# Fitting a helical minibinder to a PknH-like domain

A broad, largely nonpolar surface poses a problem of fit. Burying it away from water is favorable, but a partner must match its contours while accommodating the hydroxyls, amides and charges scattered across it. Our example is a PknH-like extracellular domain-containing protein from Micrococcaceae, where the site combines a sheet, neighboring helices and several loops. All structures and binding outcomes here come from computation, and none has been measured.

Target sequence: MVGQVRDSADRRLTVLPAVDITKTLDQTKTMLASIDVKPAECKELAAASAVPNVDGATMAIGMSTDAGTGAATALSLIAGLDQSLLGKVASSADQLAKCSSMTMTASGMEVSVTVKALQGVGSVPGVFAYRTDATLPDGRTQSTVTAQAVQQGVVLTSVASGGASEDDAVQRAGALLDSAAALVK

Starting binder: LFVAFFLELLLTVYSAFRKKLLKKKKEGEISEEEVEKELRKMAGGNEPMFKVLKQMFKILRKVIKDNN

Co-folded model of the target and the binder:
């Protein structure tokens, strides 16, 4: 299904191999278990909701890149999550408003993250969208735009970075989410 | 936020290594030693984070190479 989705330039997404996704998710779970989150009340947002229960759940990821502009957009579809996990996804917007600035630390590592909600992204009913600005341990920064929705029990997540401007990234994330939602119906 | 965090890291690795990832094989080989040094800097010396970033780089190298 994710390989049938097209980006805003009408290109098919390149599908990531499922075995590689599973391996990397396992490593991400290990990393997240070792971190400290400040404020501490935001740790559940970063840690407990960060690793879905994989029993019966499936995750597919596709991406599109533009070598000339540096624009990149990625999409994930998660199916088979139980109602408890879907509820946590649905409550992310409320928790995000409470945790718009976070610091994640572990031995030698510090990542700071700020999150700002965005309006008017895409057209999927109930879409939740935001901009994330992260500062990595070596001081480099990364900005992304995320749009997320739940449709027919499927969690749809689109993330965009790079390109001509933030407005371009917002448009790309919204358009990709819309395209994915049309296929899930 | 987990799925967004995973995708955000993936795109972060892409942004950091975009030029190396877009190199065709015959235009020059990627120095794995240089890539690992950069990944360790990005991870601040944290081994679990380094492992995640390294795996993401491997995925991106595979995916982009197959479509170039």
């Amino acid at each position: 299904m994710v390989g049938q989705v097209r980006d805003s330039a009408d290109r098919r997404l390149t599908v990531l191999p499922a075995v590689d996704i599973t391996k990397t998710l396992d490593q991400t779970k290990t990393m997240l278990a070792s971190i400290d989150v400040k404020p501490a009340e935001c740790k559940e947002l970063a840690a407990a909701s960060a690793v879905p229960n994989v029993d019966g759940a499936t995750m597919a990821i596709g991406m599109s890149t533009d070598a000339g502009t540096g624009a990149a957009t990625a999409l994930s579809l998660i199916a088979g999550l139980d109602q408890s996990l879907l509820g946590k996804v649905a409550s992310s917007a409320d928790q995000l408003a409470k945790c718009s600035s976070m610091t994640m630390t572990a031995s030698g590592m510090e990542v700071s993250v700020t999150v700002k909600a965005l309006q008017g992204v895409g057209s999927v009913p109930g879409v939740f969208a935001y901009r994330t600005d992260a500062t990595l341990p070596d001081g480099r920064t990364q900005s992304t735009v995320t749009a997320q929705a739940v449709q027919q029990g499927v969690v749809l997540t689109s993330v965009a970075s790079g390109g001509a401007s933030e407005d371009d990234a917002v448009q790309r994330a919204g358009a990709l989410l819309d395209s994915a939602a049309a296929l899930v119906k | 936020l987990f799925v967004a965090f995973f995708l955000e890291l993936l795109l972060t690795v892409y942004s950091a290594f975009r030029k190396k990832l877009l190199k065709k094989k015959k235009e020059g080989e990627i120095s794995e030693e240089e890539v690992e040094k950069e990944l360790r800097k990005m991870a601040g010396g944290n081994e679990p984070m380094f492992k995640v970033l390294k795996q993401m780089f491997k995925i991106l190298r595979k995916v982009i190479k197959d479509n170039n």

The binder has 68 residues and three helices. Its first helix lies across the target's sheet, its second reaches a charged edge, and its third runs alongside a target helix. Each design is made from, and compared with, the best sequence so far, which we call the template.

## The charged edge and the amino terminus

With Lys41 to Trp in place, in the binder's second helix, the target is predicted to be engaged less well than by the template. The lysine rests against target Asp138, whereas tryptophan spreads over target Leu136, Asp138 and Arg140. Despite that wider reach, losing a positive charge beside the aspartate may be costly, and binder Thr12 also loses contact with target Leu136. Lys41 stays.

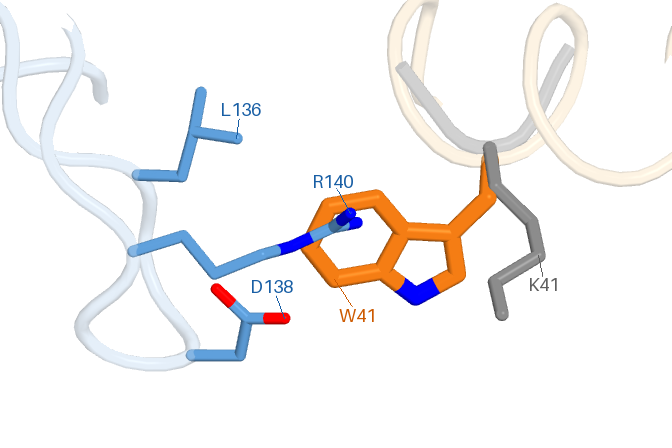
Lys41 to Trp beside target Leu136, Asp138 and Arg140, with the old side chain gray, the new one orange and target residues blue. These views use one predicted model apiece and draw its polar contacts as dashes; the text follows the consensus of the predictions, so the two can differ.

Leu1 to Ser, at the binder's amino terminus, improves predicted binding. Leucine packs against target Leu45, Leu96 and Tyr130, while serine only grazes target Ser49, Tyr130 and Gln148. Lost packing does not explain a gain, though a small residue may let the end of the chain settle more easily. Ser1 enters the template.

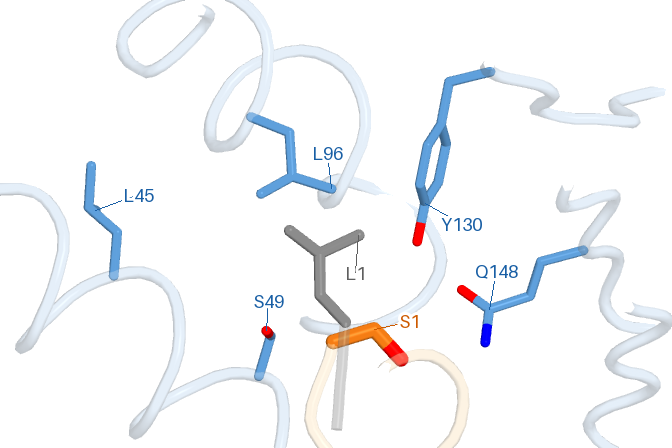
Leu1 to Ser among target Leu45, Ser49, Leu96, Tyr130 and Gln148.

## The connecting loop and the first helix

The predicted outcome of Asn46 to His, in the loop before the binder's third helix, is a large loss. Asparagine lies against target Met109. Histidine instead hydrogen-bonds to target Ser34 and meets Ala106 and Ser107. Farther away, binder Phe2 loses target Thr28 and Leu32, and binder Val3 loses target Met59. The ring may shift the binder enough to loosen this nonpolar packing, so Asn46 remains.

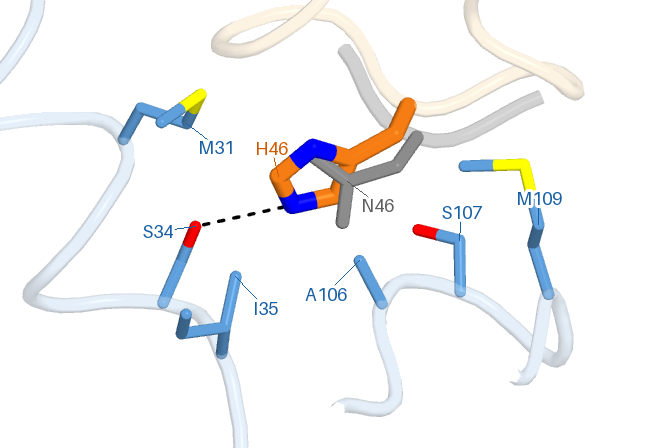
Asn46 to His near target Ser34, Ala106, Ser107 and Met109.

With Leu10 to Phe installed in the first helix, we expect an equivalent binder. Leucine only brushes target Leu16 and Met63, and the larger ring makes fuller contact with Leu16. There appears to be room here, but little reward for filling it. The template keeps leucine.

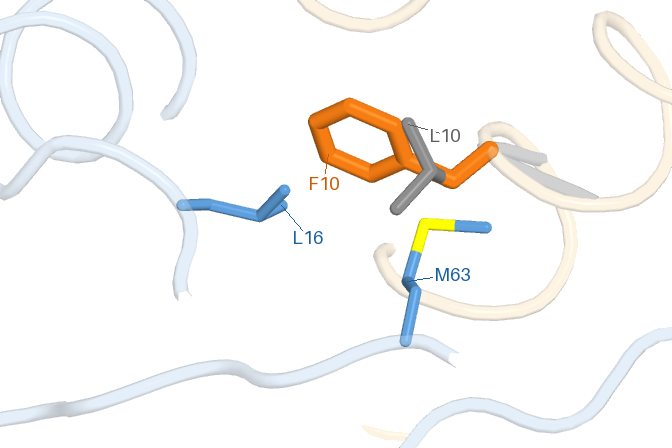
Leu10 to Phe beside target Leu16 and Met63.

With Glu8 to Lys, also in the first helix, the modelled design engages the target about as well as the template does. Glutamate hydrogen-bonds to Thr132 and Thr146 on the target's sheet, lysine bonds to target Tyr130 and Thr132, and both lie against target Thr144. Hydroxyls can donate or accept hydrogen bonds, which probably explains why either charge serves. Glu8 is retained.

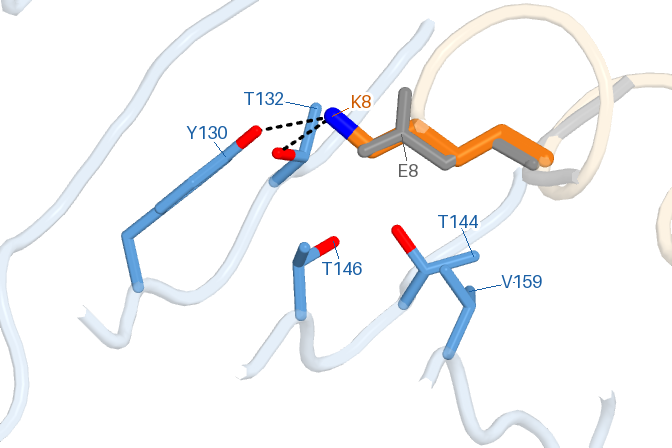
Glu8 to Lys over target Tyr130, Thr132, Thr144 and Thr146.

Ser15 to Asp, farther along that helix, makes no clear difference to predicted binding. Serine is just within reach of target Gln142 and Ser161, and aspartate has only a glancing contact with Gln142. Neither engages the target much, which fits the neutral result. The template is unchanged.

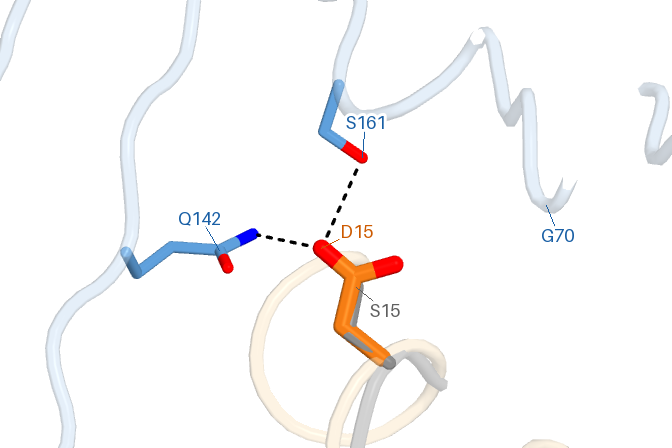
Ser15 to Asp near target Gly70, Gln142 and Ser161.

For Thr12 to Asn in the first helix together with Met42 to Tyr in the second, the computed outcome is little change. Binder Thr12 packs against target Leu136 and Gln142, and binder Met42 against target Leu136 and Arg140. Both replacements concentrate on target Gln142, hydrogen-bonding to it through the asparagine's backbone and through the tyrosine. New polar contacts may offset the lost packing, but the individual effects cannot be separated. Neither substitution is kept.

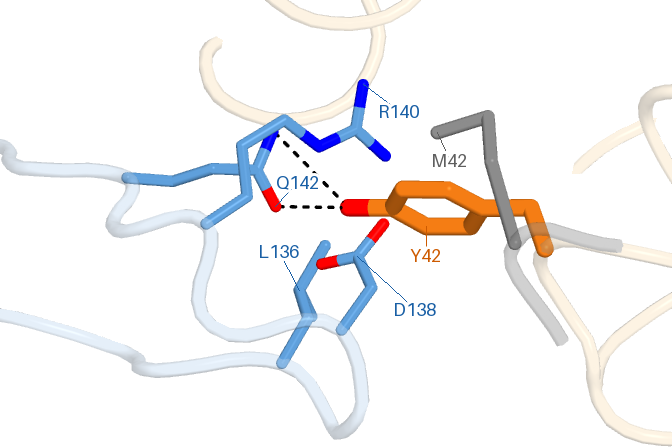
Met42 to Tyr beside target Leu136, Asp138, Arg140 and Gln142.

Phe5 to Tyr, early in the first helix, gives a binder predicted to match the template. Phenylalanine sits among target Thr28, Met31, Leu32 and Met104, whereas tyrosine contacts target Ala47. The added hydroxyl may favor a different placement of the ring, although the contacts do not explain why leaving the nonpolar cluster costs so little. Phe5 stays.

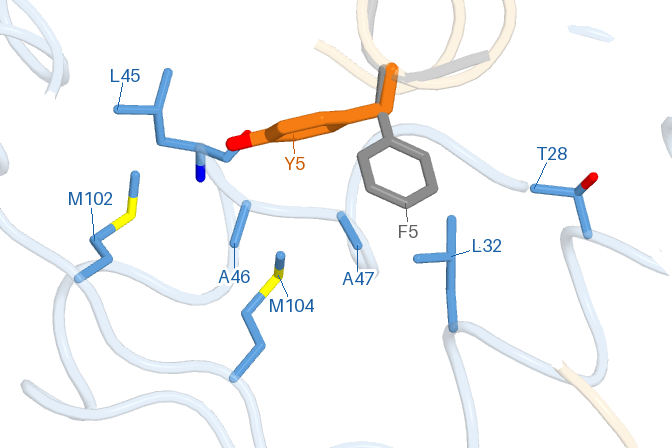
Phe5 to Tyr among target Thr28, Leu32, Ala47 and Met104.

With Glu8 to Trp in place, predicted engagement falls below the template's. The indole packs against target Ala134, Leu136, Gln142 and Thr144, but glutamate's hydrogen bonds to target Thr132 and Thr146 disappear. Since lysine keeps a bond to Thr132 and is tolerated, we can infer that this position benefits more from partnering the sheet's hydroxyls than from bulk. Glutamate remains.

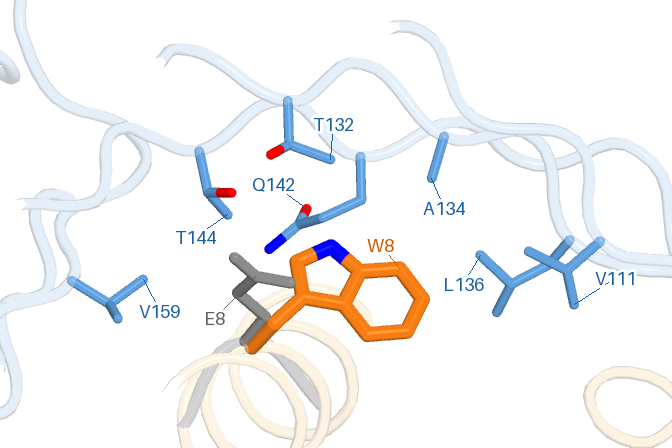
Glu8 to Trp over target Thr132, Ala134, Leu136, Gln142 and Thr144.

## The two ends of the binder

Ala4 to Ser in the first helix, combined with Asn67 to Leu in the tail, makes the design bind better in the prediction. Alanine is only lightly in touch with target Tyr130, Thr146, Thr157 and Val159, while serine hydrogen-bonds to Tyr130. At the tail, asparagine's hydrogen bond to target Thr14 gives way to leucine packing against target Thr14, Met63 and Thr65, with a backbone hydrogen bond to Thr65. Either change could help, and this design cannot apportion the credit. Both join the template.

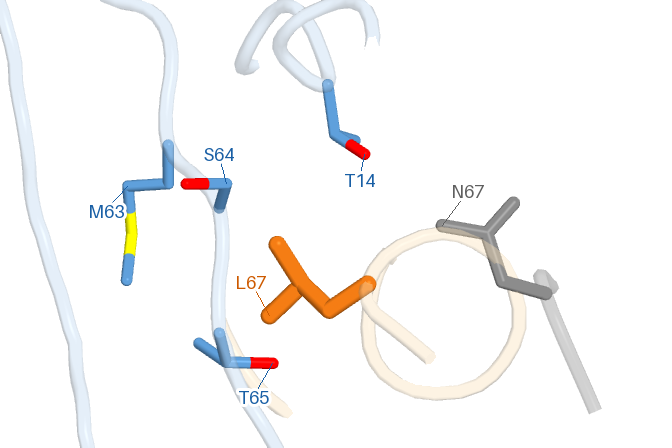
Asn67 to Leu beside target Thr14, Met63 and Thr65, with the old binder laid onto the new pose.

The outcome of Val3 to Arg, near the start of the first helix, is essentially no change in predicted engagement. Valine packs against target Met59, Ile78 and Thr157. Arginine reaches target Val89 and hydrogen-bonds to target Ser92 and Gln148, while binder Ser1 loses its backbone bond to target Leu45. The long side chain seems to find polar partners that make up for what is lost. Val3 stays.

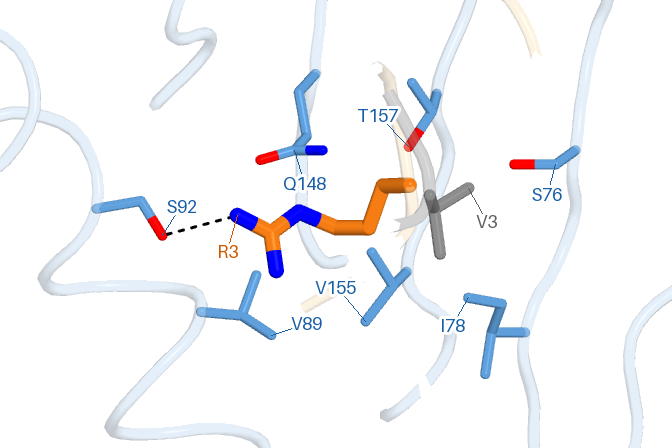
Val3 to Arg among target Ile78, Val89, Ser92, Gln148 and Thr157.

With Leu60 to Phe installed in the third helix, the binder is predicted to be superior. Both side chains pack against target Met63, and aromatic rings often pair well with methionine's polarizable sulfur, so the fit may be better. Small adjustments elsewhere could also contribute: binder Lys41 gains contact with target Asp138, and binder Lys62 with target Asp20, although binder Leu67 leaves target Met63. Phe60 is carried forward.

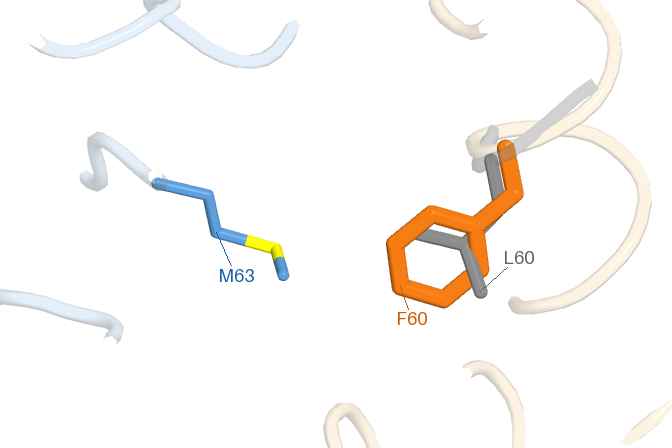
Leu60 to Phe against target Met63.

With Val3 to Glu and Leu10 to Tyr together in the first helix, predicted engagement is far worse. In the template, binder Val3 touches target Ile78 and Thr157, and binder Leu10 touches target Met63. The variant has no reliably modelled placement, so we cannot describe its contacts. A carboxylate or a hydroxyl in these nonpolar surroundings might be costly, but the earlier tolerance of Arg3 and Phe10 rules out a simple ban on charge or size. Both substitutions are set aside.

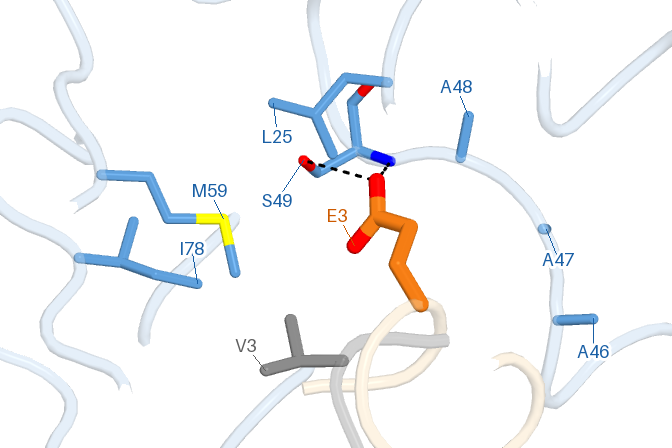
Val3 to Glu, in an uncertain pose, with target Leu25, Ser49, Met59 and Ile78.

Val3 to Leu paired with Phe6 to Ile, again in the first helix, weakens predicted binding. Leucine keeps valine's contact with target Ile78, trades target Thr157 for Val155, and forms a backbone hydrogen bond with target Ser49. Binder Phe6 spans target Ile21, Thr24, Leu25, Thr28 and Ile61, of which isoleucine retains only Leu25 and Thr28. Losing the ring's bridge from target helix to sheet is a plausible cause, though neither substitution is tested alone. The template stands.

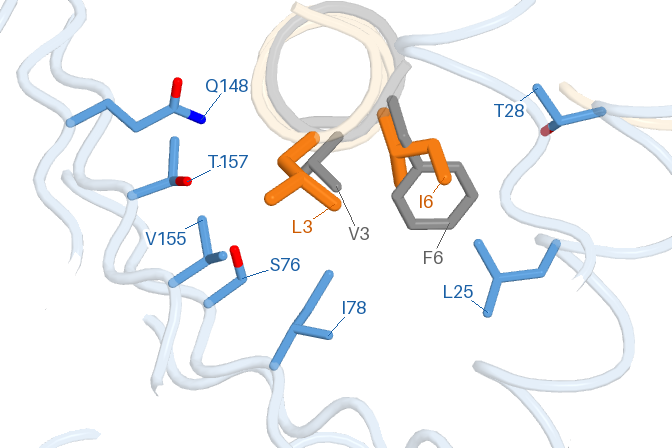
Val3 to Leu and Phe6 to Ile near target Leu25, Thr28, Ile78, Val155 and Thr157.

The computed outcome of Leu67 to Val, in the tail, is a loss. Leucine lies against target Thr14 and Thr65, while the shorter valine scarcely reaches Thr14. Binder Asp66 also loses its backbone hydrogen bond to target Thr14. Leucine's reach thus appears to help hold the tail down, although this comparison does not establish its advantage over the original asparagine. Leu67 is retained.

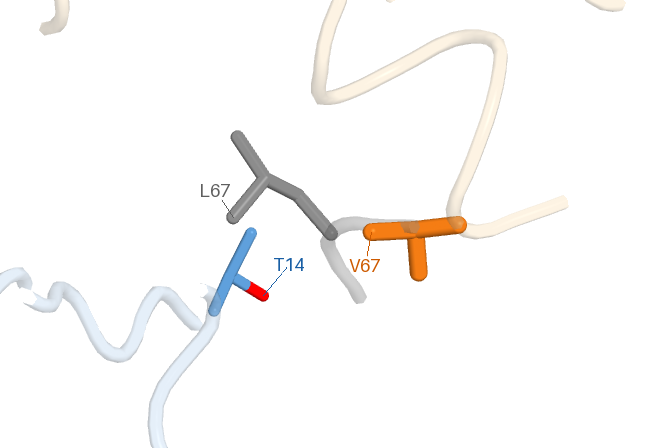
Leu67 to Val beside target Thr14, with the old binder laid onto the new pose.

## Where the helices meet the flanks of the site

With Ala16 to Leu installed in the first helix, we expect an inferior binder. Alanine just skirts target Arg140, whereas leucine packs against target Leu136 and Arg140. Meanwhile, binder Thr12 loses Leu136 and binder Met42 loses Arg140. The larger side chain seems to displace its neighbors from surface they already cover, so Ala16 stays.

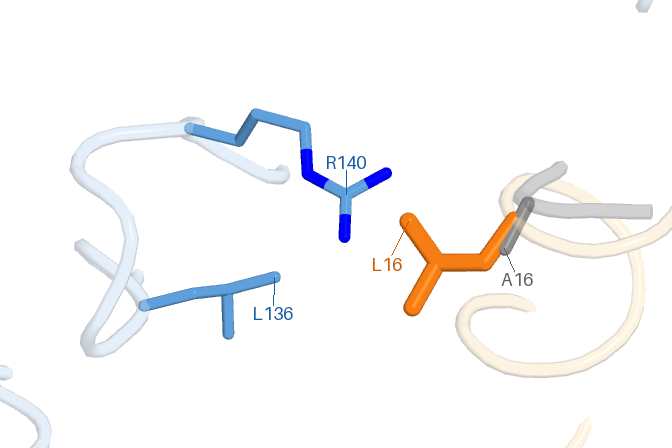
Ala16 to Leu beside target Leu136 and Arg140.

With Val52 to Ser in the third helix, the target is predicted to be engaged far less well. Valine fits against Gln27, Thr28 and Met31 on the target's helix, and the serine variant yields no trustworthy pose. A smaller, polar side chain would plausibly leave this patch unfilled and might also weaken the binder's own packing, but the cause remains uncertain. Val52 is kept.

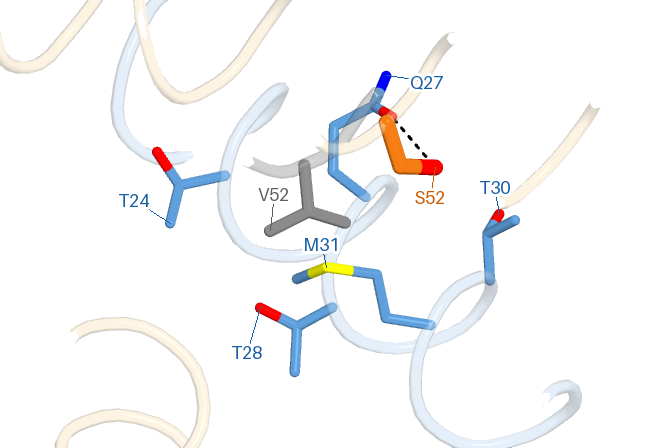
Val52 to Ser, in an uncertain pose, near target Gln27, Thr28 and Met31.

## What this target asks of a binder

The best design carries Leu1 to Ser, Ala4 to Ser, Leu60 to Phe and Asn67 to Leu. It is predicted to bind far better than the starting sequence, with a confidently modelled interface.

Final binder: SFVSFFLELLLTVYSAFRKKLLKKKKEGEISEEEVEKELRKMAGGNEPMFKVLKQMFKIFRKVIKDLN

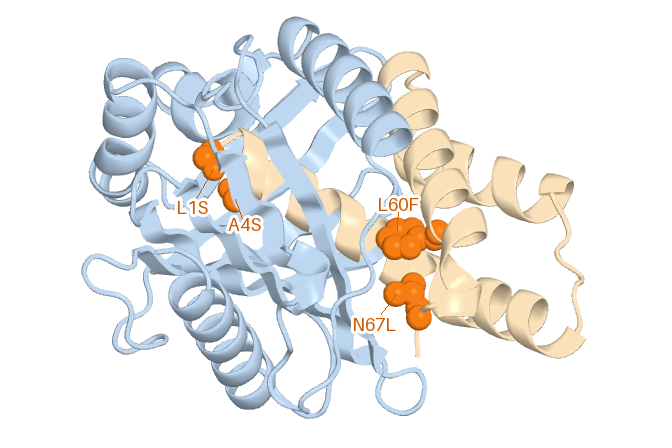
The final complex, with the target pale blue, the binder pale orange and side chains that differ from the start shown as orange spheres.

The predictions favor a nonpolar core built on the first helix. Binder Phe2, Phe5 and Phe6 cover the target helix around Leu25, Thr28 and Leu32, while binder Val3, Leu7 and Leu11 lie on the sheet. On the third helix, they favor valine at position 52 near target Met31 and an aromatic ring at 60 against target Met63. In the tail, position 67 does better with leucine than with valine.

Polar residues are favored where they have partners. Binder Ser1 makes a backbone bond to target Leu45, Ser4 bonds to target Tyr130, and position 8 accepts either glutamate or lysine against the sheet's hydroxyls. Salt bridges from binder Glu38 to target Arg140 and from binder Lys62 to target Asp20 flank the core, though their contributions are untested.

The predictions argue against tryptophan at binder positions 8 and 41, leucine at 16, and especially histidine at 46 or serine at 52. They also disfavor Glu3 with Tyr10, and Leu3 with Ile6. On this surface, an added contact should be weighed against the hydrogen bonds and packing that it displaces.